Interviewer: What surface does the binder cover?

Designer: The target is a DUF1488 family protein from Rheinheimera. Our antibody Fv lies across several strands, a short helix and acidic loops. All structures and binding outcomes here are predictions, with no measured affinities behind them.

Interviewer: The target sequence is: MINGITLTAQEALQQFSLPQLIGRKCVVVAQAYGNGSVDMVFGEIADPAACEIDEEKTAALFVEYQANDDWHIVDLEADAPLVLLEETA

The starting antibody is: VH: EVQLVESGGGLVQPGGSLRLSCVASGLTIGNFEMSWVRQAPGKGLEWVSAIGRRTDNTYYSDSVKGRFTISRDSSMNTLYLQMDSLRVEDTAVYFCARMVDRISSSRPGWSLYALYWGQGTLVTVSS VL: QSVVTQPPSVSAAPGQKVTISCSGGSFNIGGNTVSWYQQLPGTAPKLLIYDNNKRRSGIPDRFSGSKSGTSATLDITGLQTGDEADYYCGTRDDSSRSVVFGGGTKLTVL

Structure prediction before any mutation:
């Protein structure tokens, strides 16, 4: 089992400063299917300056993950759940 | 302010070559997926090629695959399109675009769209 | 011809509403979000709407987008002569992993 703290994106921003969050490993829902199943991905909290549209914040947090050598961004709304993982050496 | 400025268009004969440039300001070109989109005179928009963020993975429409090469130079903050074996049907205005490629935890599916556009450069392929 | 279709033209008088449709399939509009672009004569396209219904900063609320199934619409209310332009929808095409644009719609304000 992966150890971490389960919270919403809004709760994460209430408990941590943004500099403390950027680069943190996490697990998030990347896509939901109509049959109730979801894709879960391991990613990192991204710097929102690289993710914003016209300096307008489009989500509460952004998570960057890599699949098949491409980088992708997942938008997390304020109430979206994530698991902040414990850092291991 | 974000600006994308294309150059390198012109008149060329079929079978010839051109290299288009797109100089970016107000963004770091390597941090984003970038695309070329073209528009033939009196016609609609057609995606041509893209280069992925951070990895330089490249993608091409079937109509240009094998003839065009997208690249970028991060030190010059410039995107390129090398166009070889040009055909009359490649005649178009070519736009450089900064793309958004995202998914969301709150809805299914991908978002892929062109956020910032240059003003375009005209390529005319004619005898 | 694009796999995503739009009516070639629409028209209405100033102050009226127009609806521009965008039709595709399960592996483009049906599975992915839709964006809308305005292209004024002689200019580059400009993004208006992204993620189906979100207006870009600075776009007035008389422009609105929606998506249902494999179709999307752009509604423009309070039509102005300055809205006369070509309008394109765009979405991700799953097979090419790239953007596919609709064929475009010329809006004439009479």
């Amino acid at each position: 089992m992966i150890n971490g703290i389960t919270l919403t994106a809004q709760e994460a921003l209430q408990q941590f400063s943004l500099p403390q969050l950027i680069g943190r490993k996490c697990v998030v829902v990347a896509q939901a299917y109509g049959n109730g199943s979801v894709d879960m991905v391991f990613g990192e909290i991204a710097d929102p300056a690289a993710c914003e549209i016209d300096e307008e914040k489009t989500a509460a947090l952004f998570v960057e993950y890599q699949a098949n050598d491409d980088w992708h961004i997942v938008d997390l709304e304020a109430d979206a759940p994530l698991v902040l993982l414990e850092e291991t050496a | 302010e974000v600006q994308l400025v294309e150059s390198g268009g012109g008149l060329v004969q079929p079978g010839g070559s051109l290299r288009l440039s797109c100089v970016a300001s107000g963004l770091t070109i390597g941090n984003f997926e970038m695309s070329w989109v073209r528009q033939a005179p009196g016609k609609g928009l057609e995606w041509v090629s893209a280069i992925g963020r951070r990895t330089d993975n490249t993608y091409y429409s079937d109509s240009v695959k094998g003839r065009f090469t997208i690249s970028r130079d991060s030190s010059m903050n410039t995107l390129y399109l090398q166009m070889d074996s040009l055909r009359v049907e490649d005649t178009a205005v070519y736009f450089c675009a900064r793309m958004v490629d995202r998914i969301s935890s709150s809805r299914p599916g991908w978002s892929l769209y062109a956020l910032y556009w240059g003003q375009g450069t005209l390529v005319t392929v004619s005898s | 011809q694009s796999v995503v279709t739009q009516p070639p033209s629409v028209s209405a008088a100033p102050g009226q509403k127009v609806t521009i449709s965008c039709s595709g399939g399960s592996f483009n509009i049906g599975g992915n979000t839709v964006s809308w672009y305005q292209q004024l004569p002689g200019t580059a396209p400009k993004l208006l709407i992204y993620d189906n219904n979100k207006r870009r900063s600075g776009i007035p609320d008389r422009f609105s987008g929606s998506k249902s199934g494999t179709s999307a619409t752009l509604d423009i209310t309070g039509l102005q002569t300055g809205d006369e332009a070509d309008y394109y929808c765009g979405t991700r095409d799953d097979s090419s992993r790239s953007v596919v644009f609709g064929g475009g719609t010329k809006l004439t304000v009479l």

H: and L: mark the sequentially numbered heavy and light chains; unprefixed residues are the target's. What does H:T55G do?

Designer: By the model, binding is about as likely as before. This CDR-H2 threonine only grazes Asp69, Asp70 and Trp71, so glycine gives up little. The starting design remains the running best.

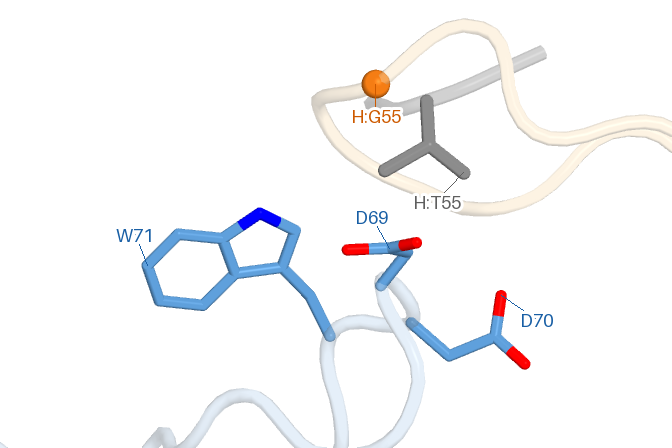
H:T55G beside Asp69, Asp70 and Trp71, with the old side chain gray, the new orange and target residues blue. The close-ups each come from a single predicted structure, whose polar contacts are dashed; only those that persist from model to model count as bonds in the text.

Interviewer: And H:P108R+L:Y50P?

Designer: Predicted binding holds level, so neither stays. In CDR-H3, H:Pro108 brushes Gln31 and Ala32, while arginine finds no steady partner. Framework L:Tyr50 loses its packing on Ile53, but H:Arg102 now packs there and H:Ser106 hydrogen-bonds to Glu77, perhaps compensating.

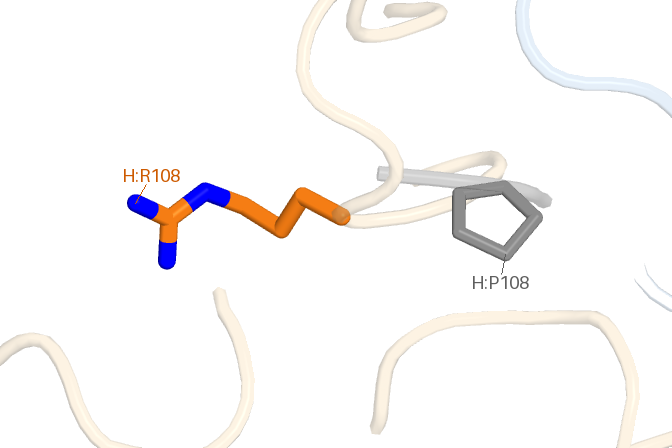
H:P108R, with the old binder overlaid on the new pose and no target residue close enough to draw.

Interviewer: What about L:K54S?

Designer: The model sees no real change, and we keep lysine. Neither residue at this CDR-L2 position holds a target contact, though H:Arg102 loses its hydrogen bond to Thr58.

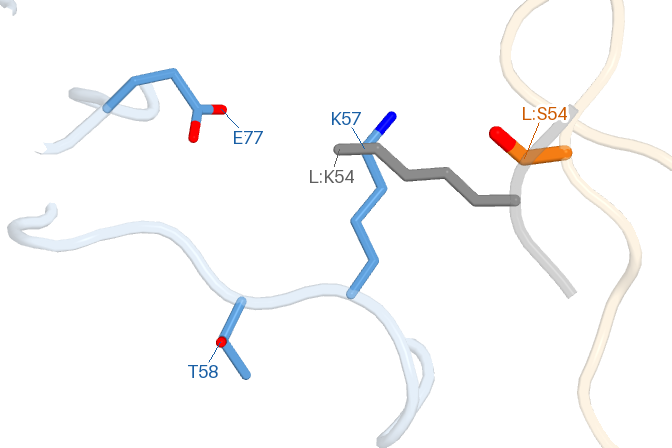
L:K54S with Lys57, Thr58 and Glu77.

Interviewer: How does H:S104Y+H:L115V fare?

Designer: It is less likely to bind, by the model, and is dropped. In CDR-H3, H:Ser104 grazes Ala30 and Asp75, and H:Leu115 rests on Ile53. The mutant has no reliable pose, so I can't separate crowding by tyrosine from lost packing with valine.

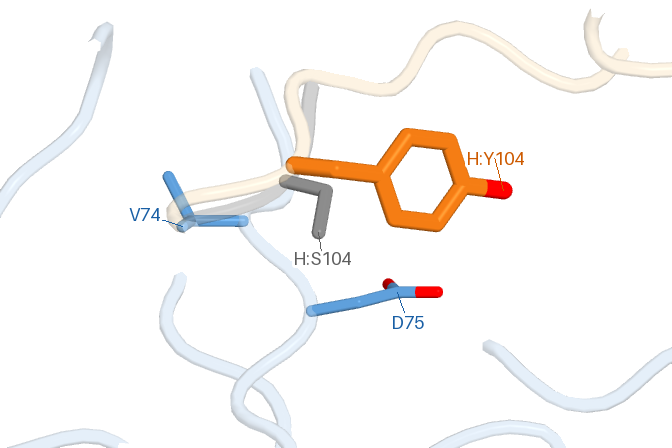
H:S104Y with Val74 and Asp75.

Interviewer: And H:I103Y+H:S104M?

Designer: The predicted chance of binding falls, so both go. H:Ile103 packs against Ala30, Tyr65 and Val74, and its backbone pairs with Ile73 and Asp75. Two larger side chains might disrupt that pairing, but the mutant's placement is too uncertain to tell.

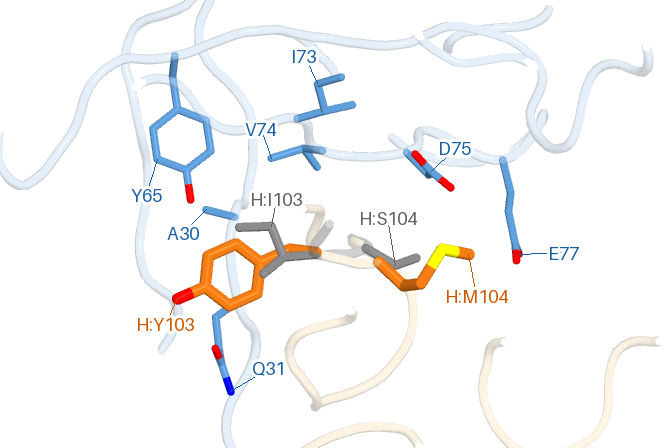
H:I103Y+H:S104M with Ala30, Tyr65 and Ile73 through Asp75.

Interviewer: What happens with H:I103R?

Designer: The model finds it more likely to bind, making it the running best. Arginine keeps the backbone pairing and Ala30 packing, and adds hydrogen bonds to Gln31 and Tyr65 and a salt bridge to Asp39. The H:Arg102 bond to Thr58 goes. I infer that this site welcomes a polar tip.

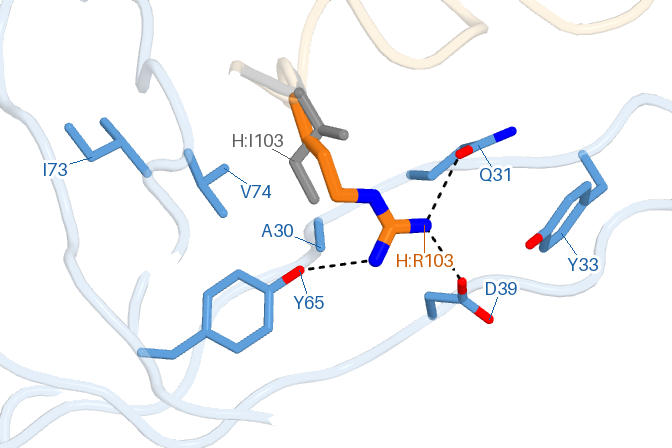
H:I103R with Ala30, Gln31, Asp39 and Tyr65.

Interviewer: And H:D101E?

Designer: Binding becomes more likely in the model, and glutamate joins the running best. Both acids hydrogen-bond from CDR-H3 to His72. The extra methylene may ease the geometry, but the contacts don't explain the gain.

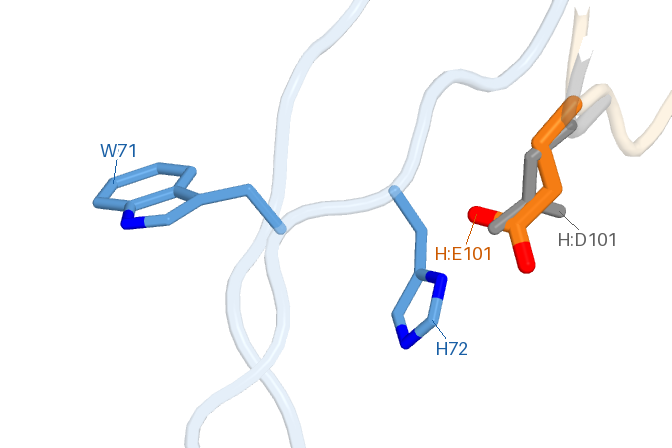
H:D101E with Trp71 and His72.

Interviewer: What does H:R103Q do?

Designer: It is predicted to bind about as readily, so arginine stays. Glutamine loses the Asp39 salt bridge and Gln31 hydrogen bond but preserves the Ala30 packing, Tyr65 bond and backbone pairing. The charge therefore seems dispensable.

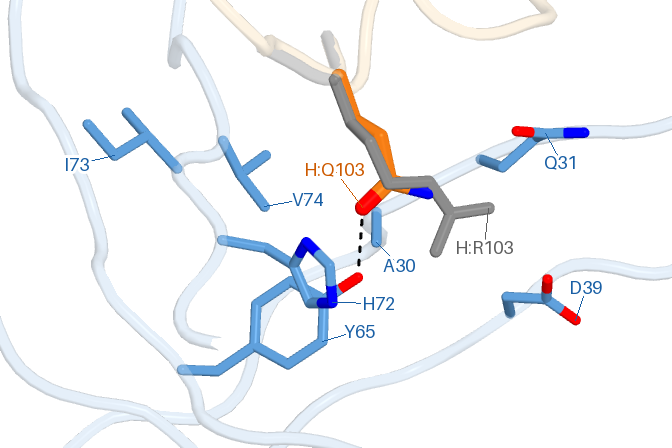
H:R103Q with Ala30, Gln31, Asp39 and Tyr65.

Interviewer: How about H:R54A?

Designer: This mutant is less likely to bind, by the model, and we leave it. In CDR-H2, H:Arg54 forms a salt bridge with Glu64 and lies against Trp71. Alanine loses the bridge and scarcely reaches the ring; either loss could matter.

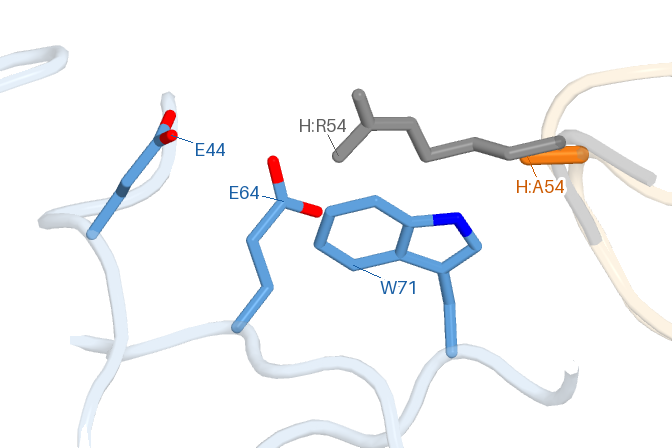
H:R54A with Glu44, Glu64 and Trp71.

Interviewer: And H:N57Q?

Designer: The prediction hardly moves, so asparagine remains. It hydrogen-bonds from CDR-H2 to Asp70 and the Asp69 backbone, whereas the longer glutamine only skims them. H:Thr55 picks up the backbone bond, possibly offsetting the loss.

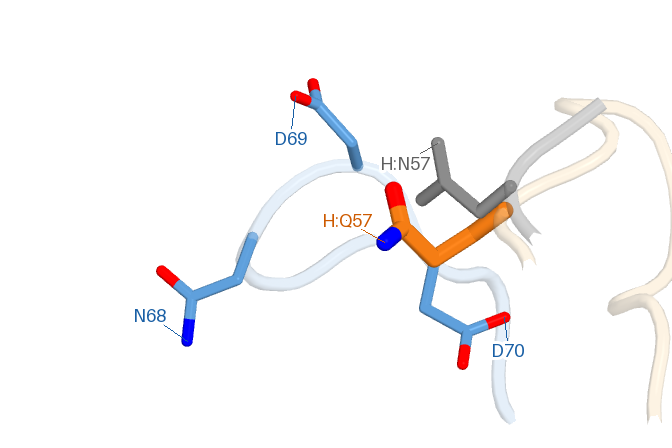
H:N57Q with Asn68, Asp69 and Asp70.

Interviewer: What comes of H:Y113R?

Designer: Binding is neither more nor less likely in the model, and tyrosine stays. In the running best, this CDR-H3 residue only brushes Ile53. Arginine does likewise, and its charge finds no partner.

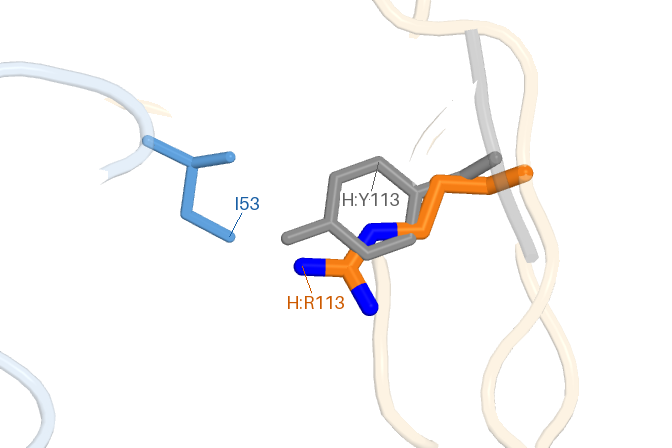
H:Y113R with Ile53.

Interviewer: And H:S105M?

Designer: By the model it is more likely to bind, and it becomes the running best. Serine's backbone bond to Asp75 gives way to methionine packing on Val29, Ala80 and Pro81, a nonpolar patch that plausibly suits a flexible, greasy side chain. Elsewhere, H:Arg107 gains a salt bridge to Asp75 and H:Thr55 bonds to the Asp69 backbone.

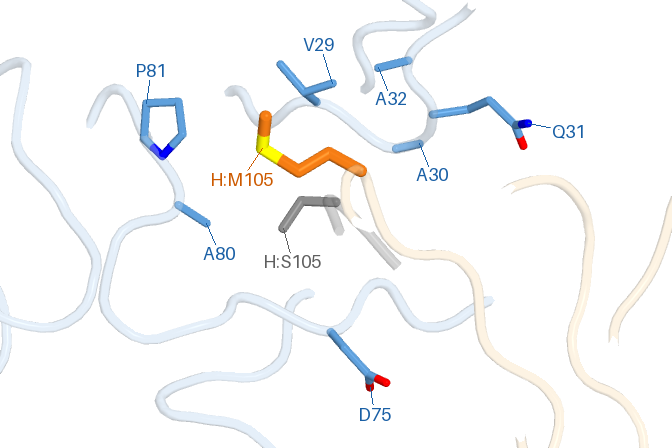
H:S105M with Val29, Asp75, Ala80 and Pro81.

Interviewer: What about H:R103W+L:R56Q?

Designer: The model rates binding less likely, so neither is kept. Tryptophan retains the backbone pairing and spreads over Val29 through Ala32, but loses Asp39 and Tyr65. In CDR-L2, glutamine gives up the salt bridge and packing with Asp54.

The pose shifts too. H:Thr28 and H:Asn31 gain hydrogen bonds to Glu52 and Ala50 respectively, while H:Ser104 loses its backbone bond to Ala30, H:Met105 leaves Ala80 and H:Arg107 leaves Asp75. Either substitution could be responsible.

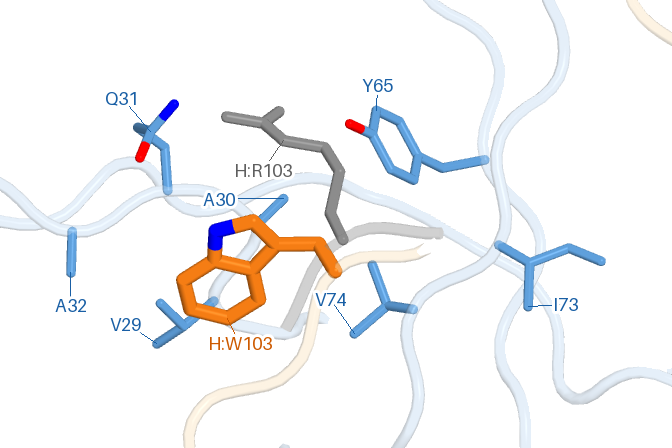
H:R103W with Val29 through Ala32 and Tyr65.

Interviewer: And H:G109L?

Designer: Binding is far less likely, by the model, so glycine stays. Its backbone hydrogen-bonds to Gln31, which leucine hardly touches, although H:Glu101 gains packing on His72. I suspect CDR-H3 needs glycine's small size or backbone freedom here.

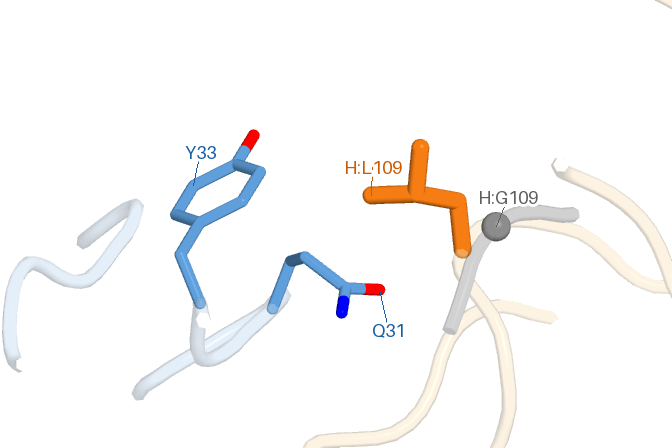
H:G109L with Gln31 and Tyr33.

Interviewer: How does H:R54F fare?

Designer: Predicted binding is essentially unchanged, and we retain arginine. Phenylalanine still packs on Trp71, though the Glu64 salt bridge and the H:Thr55 bond to Asp69 disappear. Taken with alanine, this suggests that covering Trp71 matters more than charge.

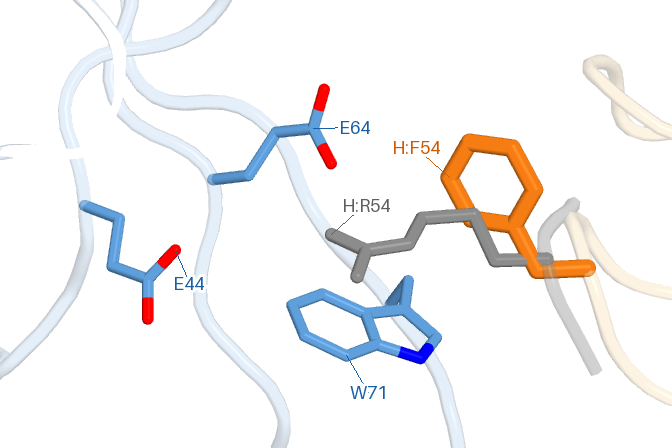
H:R54F with Glu44, Glu64 and Trp71.

Interviewer: And H:F32G?

Designer: It leaves the modelled likelihood of binding about level and isn't carried forward. Removing this CDR-H1 ring ends its packing on Ala50, while H:Asn57 gains a bond to the Asn68 backbone. The ring seems expendable.

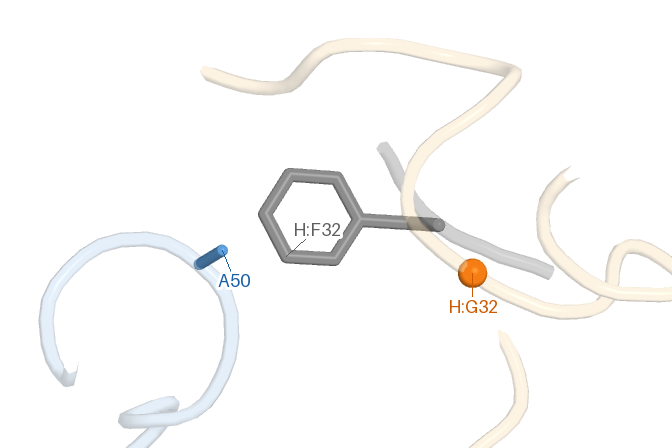
H:F32G with Ala50.

Interviewer: What does H:F32S+H:R103Q do?

Designer: The pair is more likely to bind, by the model, and enters the running best. Serine loses the Ala50 packing; glutamine loses Asp39 but keeps Ala30, Tyr65 and the backbone pairing. Those losses don't explain the gain. Glutamine alone was neutral in an earlier background and serine is untested alone, so neither gets the credit.

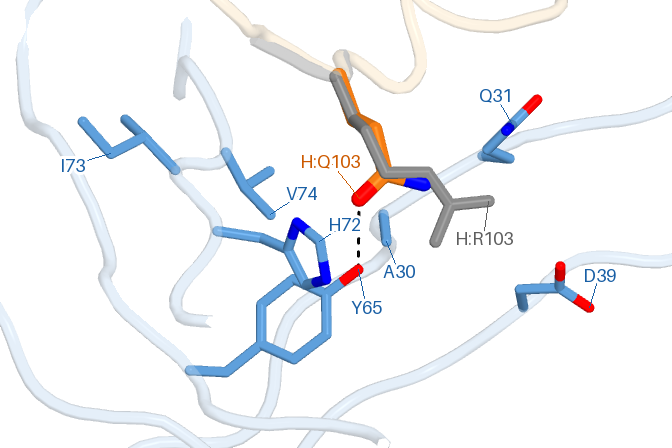
H:R103Q with Ala30, Gln31, Asp39 and Tyr65.

Interviewer: Which design is best overall?

Designer: That one, with H:F32S+H:D101E+H:I103Q+H:S105M relative to the start. It is predicted to be far more likely to bind, with a confidently modelled interface.

Its sequence is: VH: EVQLVESGGGLVQPGGSLRLSCVASGLTIGNSEMSWVRQAPGKGLEWVSAIGRRTDNTYYSDSVKGRFTISRDSSMNTLYLQMDSLRVEDTAVYFCARMVERQSMSRPGWSLYALYWGQGTLVTVSS VL: QSVVTQPPSVSAAPGQKVTISCSGGSFNIGGNTVSWYQQLPGTAPKLLIYDNNKRRSGIPDRFSGSKSGTSATLDITGLQTGDEADYYCGTRDDSSRSVVFGGGTKLTVL

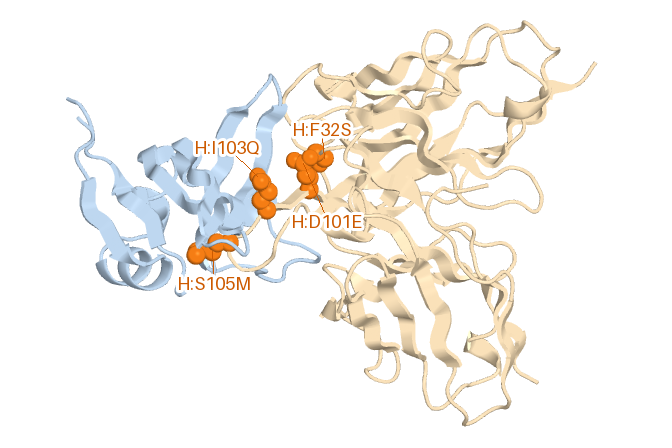
The final complex, with the target pale blue, the binder pale orange and substituted side chains as orange spheres.

Interviewer: So what does this target want?

Designer: The predictions favor a CDR-H3 whose backbone pairs with Ile73, Asp75 and Ala30. Along it, they prefer glutamate at H:101 for His72, glutamine or arginine at H:103 reaching Tyr65, methionine at H:105 on the nonpolar patch, and glycine at H:109 beside Gln31. In CDR-H2, H:54 appears to need a side chain large enough to cover Trp71, while H:32 can be small.

Around these, H:Arg53, H:Arg102, H:Arg107 and L:Arg56 pair with target acids, and H:Trp110 and H:Leu115 pack on His72 and Ile53, though none is tested alone. The model argues against leucine at H:109 and alanine at H:54. Aromatics at H:103 and bulk at H:104 also look risky, but that evidence comes only from paired substitutions.